Recognition of a Sphingomonadaceae cell wall hydrolase by a minibinder

A loop arginine stood out at the binding site of this Sphingomonadaceae cell wall hydrolase, offering both its charged side chain and its backbone to a 93-residue minibinder. Nearby lay an aromatic patch and a helix rich in valine and alanine. All structures and binding outcomes described here were predicted by computer, and none was measured.

Target sequence: MTFGGAGDALAQQVKVPLTAVQAVVRTTAAAIVPPAPATPAPAAVTVSPQPLPLDSLVALNSVDAALDEQAKCLATAVYFESMGEPLQGQLAVANVVINRARSGRYPSSWCGVVKQKAQFSFVRNGRFPRVDTDGEAWSRARAIARIAANNLAQALPADVLWYHADYVAPSWGKRLSRVDKIGAHIFYRA

Starting binder: MKELEKEIEKFLKKYEDEFEDPKEYKKFKKIVKLVLKFFEEEFPEKLEKFKKMFEDYKKDHGKDISKEEALLDILLNIFVYRDKFSEYLKENQ

The predicted pose of the binder on its target:
């Protein structure tokens, strides 16, 4: 069975700077429309507990120590793909990169996965955008990358390789099994 | 700030035809202006970092990246903070 749907939809979005611009429009438009009265979040009573709360792990891993090259690529993906998402969603994006690298279906390194042509909209011609490295968002992305790299917490099972923002409807979403929605991202397995 | 804002507006205009509806393009322009105002009022140190990113491009005269790439880099970094902008809108709407 040939599966190229995840790559096809993302490839179209990644190759056009408009993909990043459209993400901006959709996110900000939601913020301008007054929300319906908040419904209390349902209790997450069925989820297996993490050994430590993720926010505590982020605090413990918010250190100035250098990341190796692969972990920098992981942090960059977390930074551009998920800093507006809850911490669990940030970890989930990191998990997808790691899962892809282990899967045999994608490049076998994290940098290879993140820089793979037509996969991540923020990567153009193999180049990462400049990052505000002195900011809190980068510090948090680095902490998430350390947590994921060292298996200190896990947001997704190892067979979850795909996701998209809830404001897009890629054709491949119909061919995959939905696993979870975390923040604005919907995650899938084959 | 006014220089960066003008450059961002020029950049967005190149993509005007990518919007199916002219009203969506106008809405998008308004959102970008509101986000820049958010940084001016609530996050001025971050706005200075975005200005520096653009000034670094100007010093390089486009050797390593194009003006479009620099402005896209800046927009991508701006919207890394979209959750804080959403909170700002709730507090000021």
């Amino acid at each position: 069975m040939t599966f190229g749907g995840a790559g096809d939809a993302l490839a179209q979005q990644v190759k056009v700077p408009l993909t990043a611009v459209q993400a901006v429009v959709r996110t900000t438009a939601a913020a301008i429309v007054p929300p319906a009265p908040a419904t209390p979040a349902p209790a997450a009573v069925t989820v297996s507990p993490q050994p430590l709360p993720l926010d505590s792990l982020v605090a413990l891993n918010s250190v100035d120590a250098a990341l190796d090259e692969q972990a920098k690529c992981l942090a960059t993906a977390v930074y551009f793909e998920s800093m507006g998402e809850p911490l669990q969603g940030q970890l989930a994006v990191a998990n997808v990169v790691i899962n892809r690298a282990r899967s045999g279906r994608y490049p076998s390194s994290w940098c290879g996965v993140v820089k793979q042509k037509a996969q991540f909209s923020f990567v153009r011609n193999g180049r990462f955008p400049r990052v505000d490295t002195d900011g809190e968002a980068w510090s948090r992305a680095r902490a998430i990358a350390r947590i994921a790299a060292n298996n200190l917490a896990q947001a997704l099972p190892a067979d979850v390789l795909w996701y998209h923002a809830d404001y897009v409807a890629p054709s491949w979403g119909k061919r995959l099994s939905r696993v979870d929605k975390i923040g604005a991202h919907i995650f899938y397995r084959a | 700030m006014k220089e960066l804002e003008k450059e961002i507006e020029k950049f967005l205009k190149k993509y005007e035809d990518e919007f199916e509806d002219p009203k969506e393009y106008k809405k998008f322009k308004k959102i970008v202006k509101l986000v820049l105002k958010f940084f001016e009022e609530e996050f001025p140190e971050k706005l200075e970092k975005f200005k520096k990113m653009f000034e670094d491009y100007k010093k390089d005269h486009g050797k390593d990246i194009s003006k479009e790439e620099a402005l896209l880099d800046i927009l991508l970094n701006i919207f890394v903070y979209r959750d804080k902008f959403s909170e700002y809108l709730k507090e000021n709407q």

That arginine, target R130, initially contacted binder M53, D56 and D73, while the binder's fifth helix supplied most of the interface. Each variant was built on the current lead, at first the starting binder, and compared with it.

1. I65S/F79Y changed a binder loop residue resting on target R127 and a helix 5 ring against target V24. The variant ranked worse and was dropped. It could not be placed reliably on the target. Added polarity may have spoiled either contact, but the two effects were not separated.

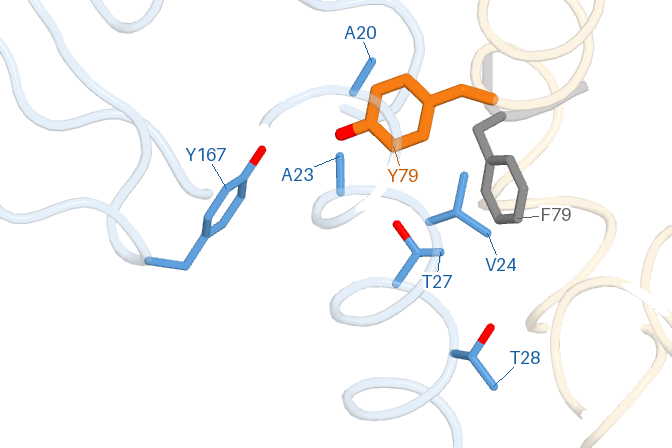
F79Y near target V24, T27 and T28, with the old side chain gray, the new one orange and target residues blue. In every panel, a dashed line is a polar contact in that particular model; the text counts only contacts that most of the models share.

2. L72E/S86I altered helix 5, where the leucine met target P17 and R124 and the serine grazed target A31. The modelled interface improved, and both mutations were kept. Binder E72 formed a salt bridge with target R124 and touched V21, while binder I86 settled against target A31. Binder R82 left target T27. Charge pairing, fuller nonpolar contact or both could explain the gain.

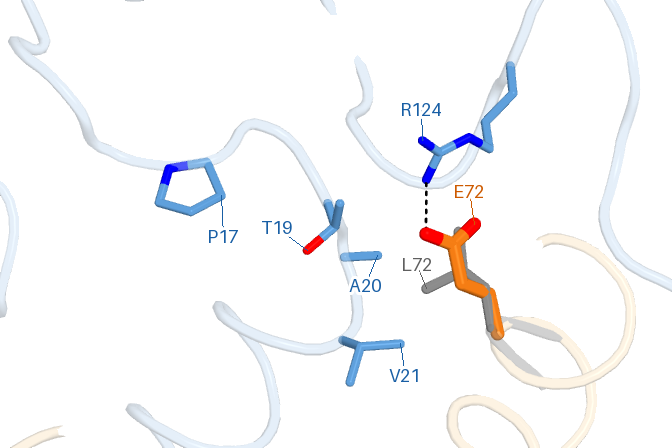
L72E beside target P17, V21 and R124.

3. D60E lengthened a helix 4 acid that had no consistent target partner. This was predicted to be helpful and joined the current lead. Binder E60 formed a salt bridge with target R130, while binder D56 lost its own. The extra methylene probably brought the carboxylate within reach.

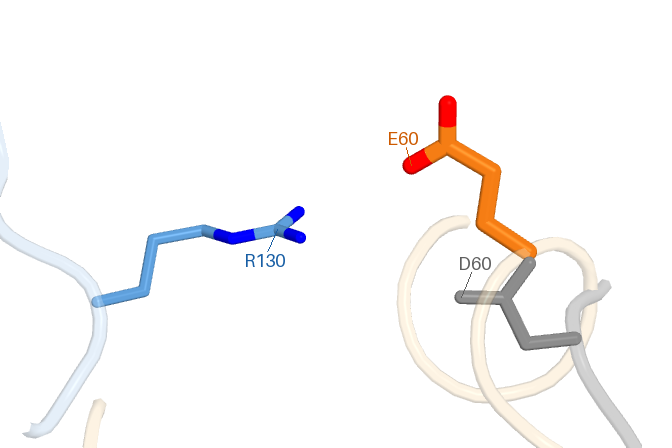
D60E beside target R130.

4. I31V/R82Q changed a helix 2 isoleucine touching target V25, T28 and A29, and a helix 5 arginine that met target V24, T28 and G84 and paired with E85. The combination was expected to hurt and was discarded. Binder V31 retained only target V25, and binder Q82 only target V24. Reduced packing and the missing salt bridge were both plausible causes.

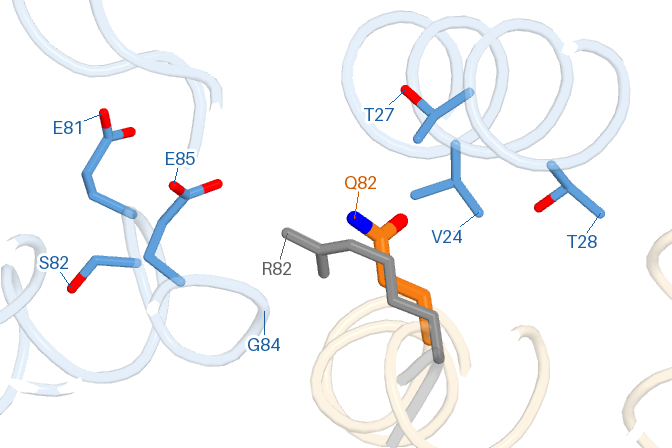
R82Q among target V24, T28, G84 and E85.

5. F19E replaced a binder loop phenylalanine lying against target Q22. It was predicted to weaken binding and was not kept. The glutamate hydrogen-bonded to target Q22 and paired with R26, but binder E60 lost its bridge to target R130. The new polar contacts apparently did not repay the loss of that bridge and the ring.

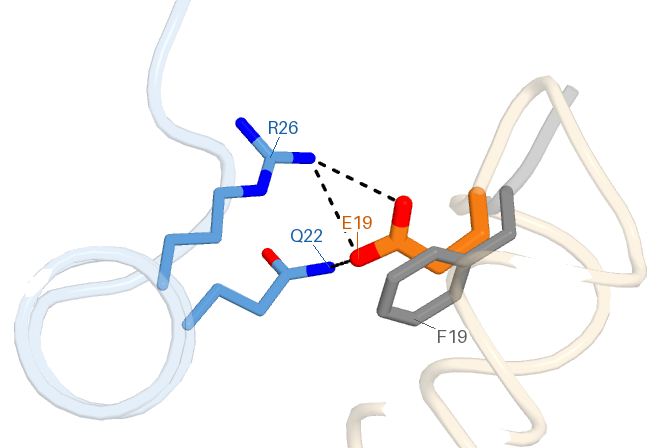
F19E beside target Q22 and R26.

6. F28L exchanged a helix 2 ring that covered target V21, Q22 and V25. The modelled interface deteriorated, so phenylalanine stayed. Leucine reached both valines but missed Q22, suggesting that this surface suited a broader side chain. Elsewhere, binder V80 gained contact with target F80, but binder D73 lost its bridge to target R127 and binder R82 left target T28.

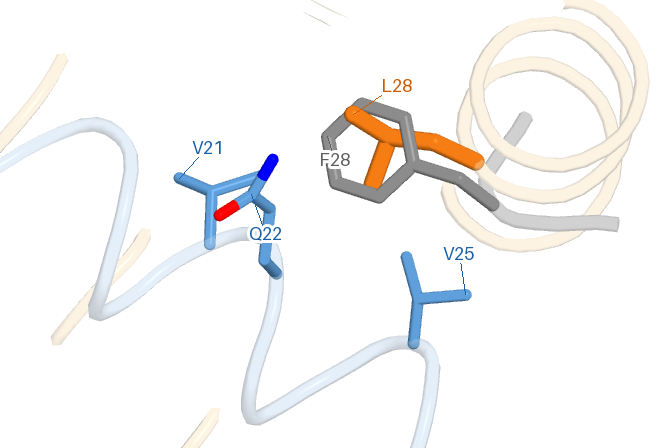
F28L against target V21, Q22 and V25.

7. L76I reshaped a helix 5 residue nestled among target A20, V21, F80 and P129. It ranked far worse and was set aside, with no dependable binding geometry. Since the two side chains are isomers, shape was the likely problem: isoleucine branches nearer the backbone and may have fitted the pocket or the helix poorly.

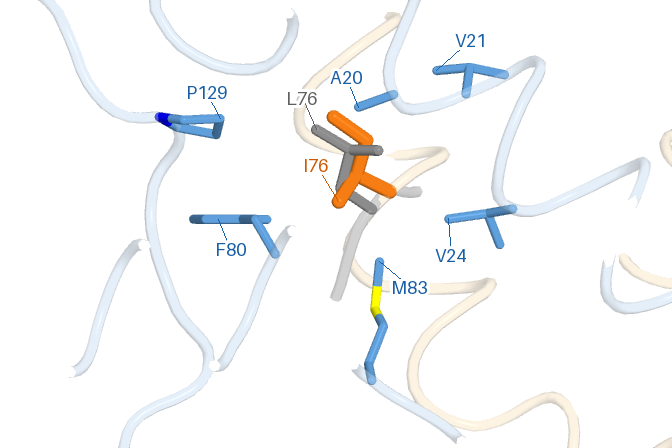
L76I among target A20, V21, F80 and P129.

8. N77K replaced a helix 5 asparagine that touched target V131 and hydrogen-bonded to target Y79 and the backbone of R130 and D132. The mutation was predicted to be very harmful and was rejected. The binder's placement became uncertain. An amide both donates and accepts hydrogen bonds, a pattern that the longer, charged lysine presumably could not reproduce.

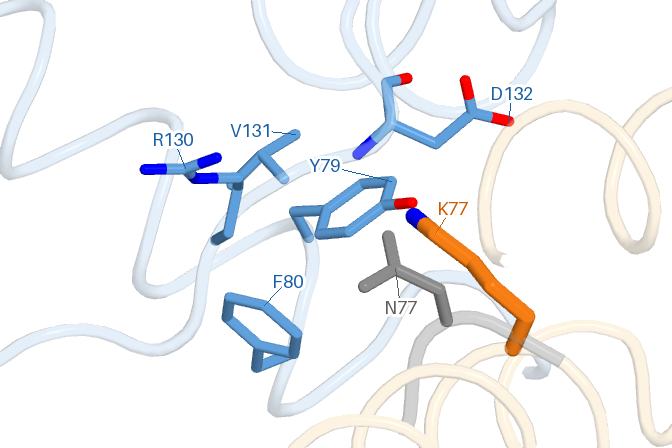
N77K laid onto the earlier design's pose, near target Y79, R130 and D132.

9. E18M/R82H changed a helix 1 glutamate touching target L18, along with the arginine paired with target E85. The modelled interface deteriorated sharply, and neither mutation was retained. The binder shifted, bringing its M18 to target V24 and its H82 to target L18, M83 and G84. The E85 bridge vanished and binder K84 approached the like charge of target R140, either of which may have contributed.

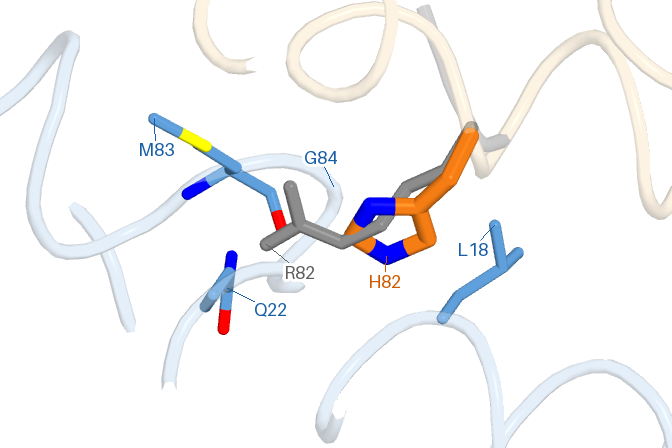
R82H near target L18, M83 and G84, with the old binder laid onto the new pose.

10. V80K put a charge where a helix 5 valine lay against target Y79 and M83. This was expected to hurt badly, and the current lead stood. No reliable complex emerged, probably because lysine was too long and too costly to strip of water in this largely nonpolar spot.

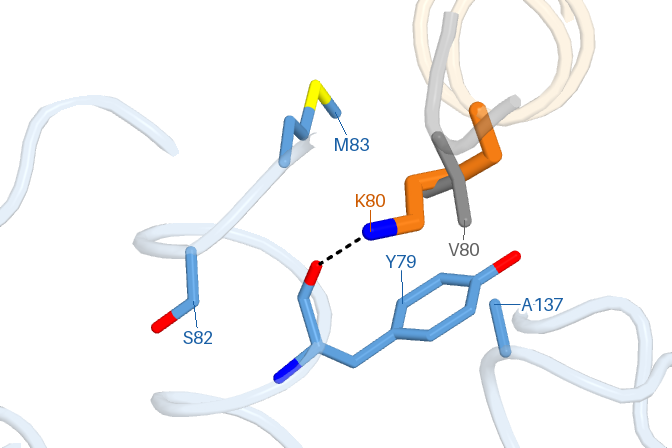
V80K beside target Y79 and M83.

11. E40L replaced a helix 2 glutamate with no lasting target contact. The variant ranked far worse and was abandoned. Its position on the target was unresolved, and the interface contacts offered no explanation.

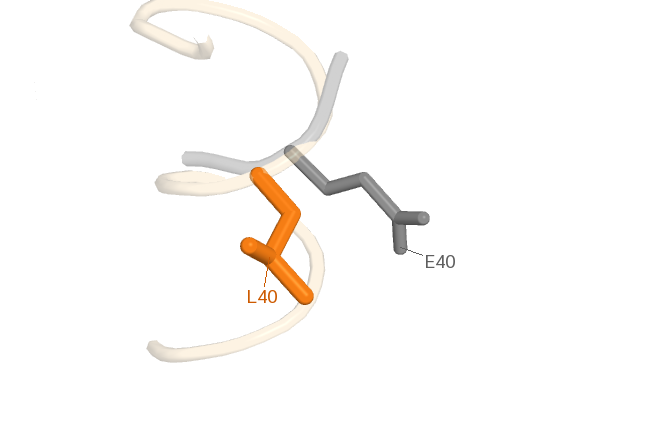
E40L, with the variant laid onto the earlier design's pose.

12. F50R substituted arginine for a helix 3 ring resting on target D132. Predicted binding weakened greatly, so the ring stayed. Despite the nearby acid, the variant found no convincing placement. The phenylalanine may also have supported the binder's own helical packing.

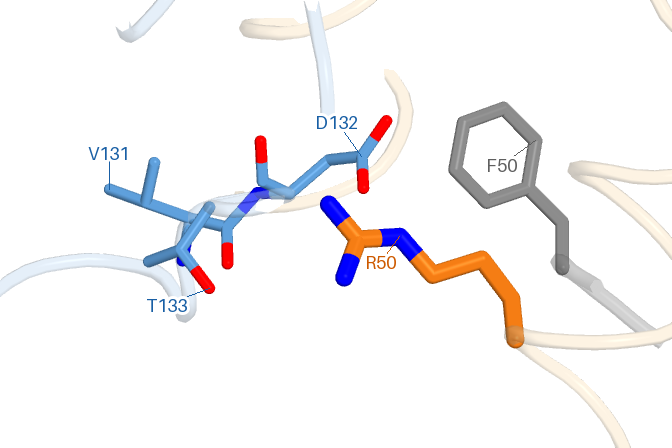
F50R laid onto the earlier design's pose, near target V131, D132 and T133.

13. H61F changed a helix 4 histidine that only brushed target R130. It ranked better and became the current lead. The new ring had no consistent target contact in this prediction. Binder E69 gained contact with target R124, while binder I65 and D73 lost their links to target R127, and D73 also lost its hydrogen bond to the target R130 backbone. These changes did not readily explain the gain.

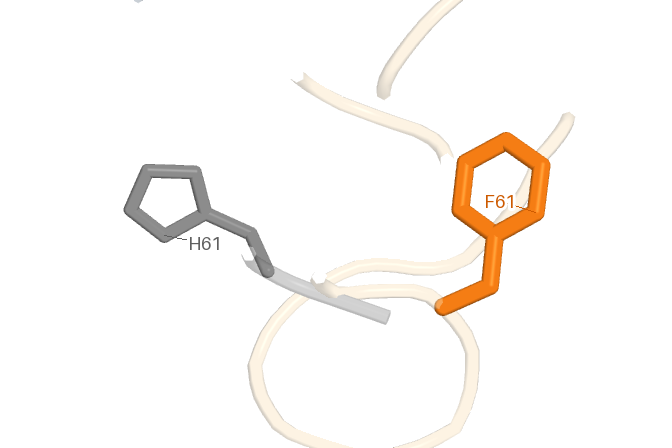
H61F, with the old binder laid onto the new pose.

14. Y15L removed a helix 1 tyrosine that hydrogen-bonded to target T19 and leaned on T19 and Q22. The mutation was expected to help and was carried forward. Leucine merely skimmed target Q22, while binder K49 gained a salt bridge with target D132, so the benefit may have been indirect.

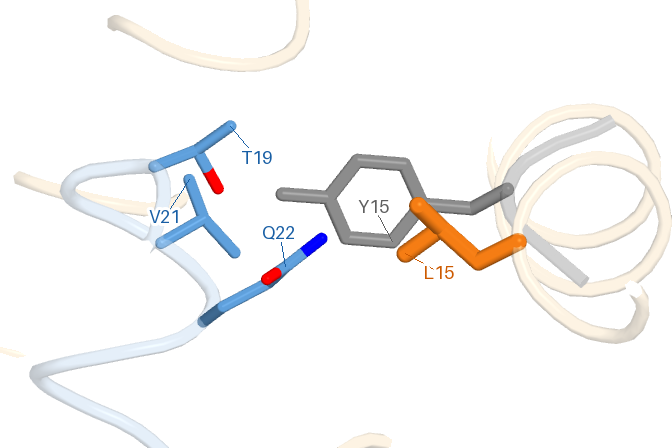
Y15L near target T19, V21 and Q22.

15. V80I enlarged the binder valine seated on target Y79 and M83. It was predicted to be harmful, and valine remained. Isoleucine kept both partners and binder R82 gained a hydrogen bond to the target M83 backbone, but binder Y81 lost target A137. Together with V80K, this suggested little room for a larger side chain.

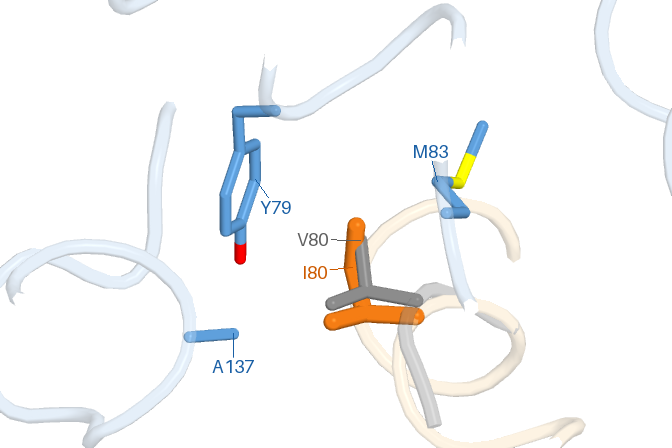
V80I among target Y79, M83 and A137.

16. R82F/Y88W altered two helix 5 residues, the arginine bridging to target E85 and a tyrosine without a regular target partner. The pair ranked far worse and was dropped. The binder moved: its F82 and I31 met target V14, its F28 and I31 left target V25, and its W88 remained unengaged. Loss of the arginine may have loosened the orientation, although that mutation was not isolated.

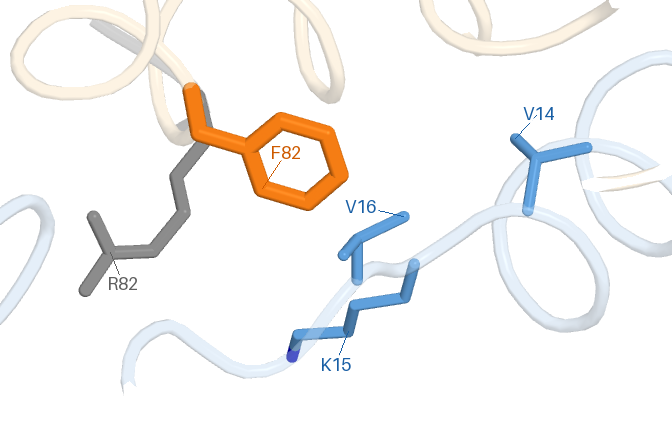
R82F near target V14, K15 and V16, with the old binder laid onto the new pose.

The best design overall was variant 14, carrying Y15L/D60E/H61F/L72E/S86I. It ranked far better than the start, and its interface was predicted with confidence. In this final model, binder F61 did lie against target R130, and binder D73 again hydrogen-bonded to that residue's backbone.

Final binder: MKELEKEIEKFLKKLEDEFEDPKEYKKFKKIVKLVLKFFEEEFPEKLEKFKKMFEDYKKEFGKDISKEEALEDILLNIFVYRDKFIEYLKENQ

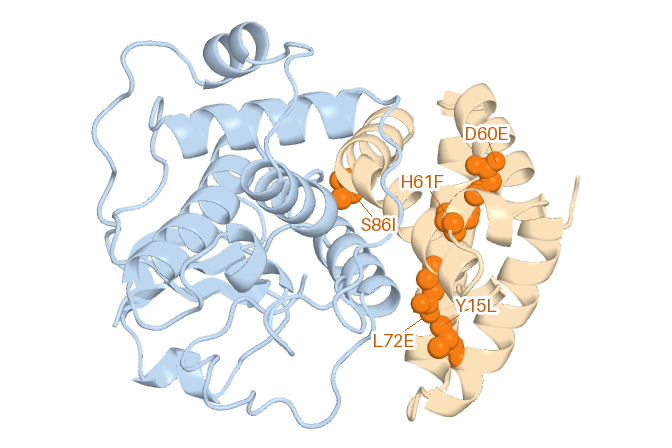
The whole final complex, with the target pale blue, the binder pale orange and side chains that differ from the start shown as orange spheres.

The predictions favored a closely fitted helix 5, with leucine at binder position 76 against target F80 and P129, asparagine at 77 bonding to target Y79 and the loop backbone, and a compact valine at 80 against target Y79 and M83. Along the target helix from V21 to I32, the preferred design presented nonpolar F28, I31, F79 and I86, although only position 28 was tested alone.

Around this core, the predictions favored complementary charges: binder E60 for target R130 and, on the evidence of paired mutations, binder E72 for target R124 and binder R82 for target E85. Leucine at binder position 15 and phenylalanine at 61 were preferred for less evident reasons, as was keeping glutamate at 40. The changes to avoid, by these predictions, were charges in place of binder F19, F50 or V80, lysine at 77, and even modest changes of shape at 28, 76 and 80.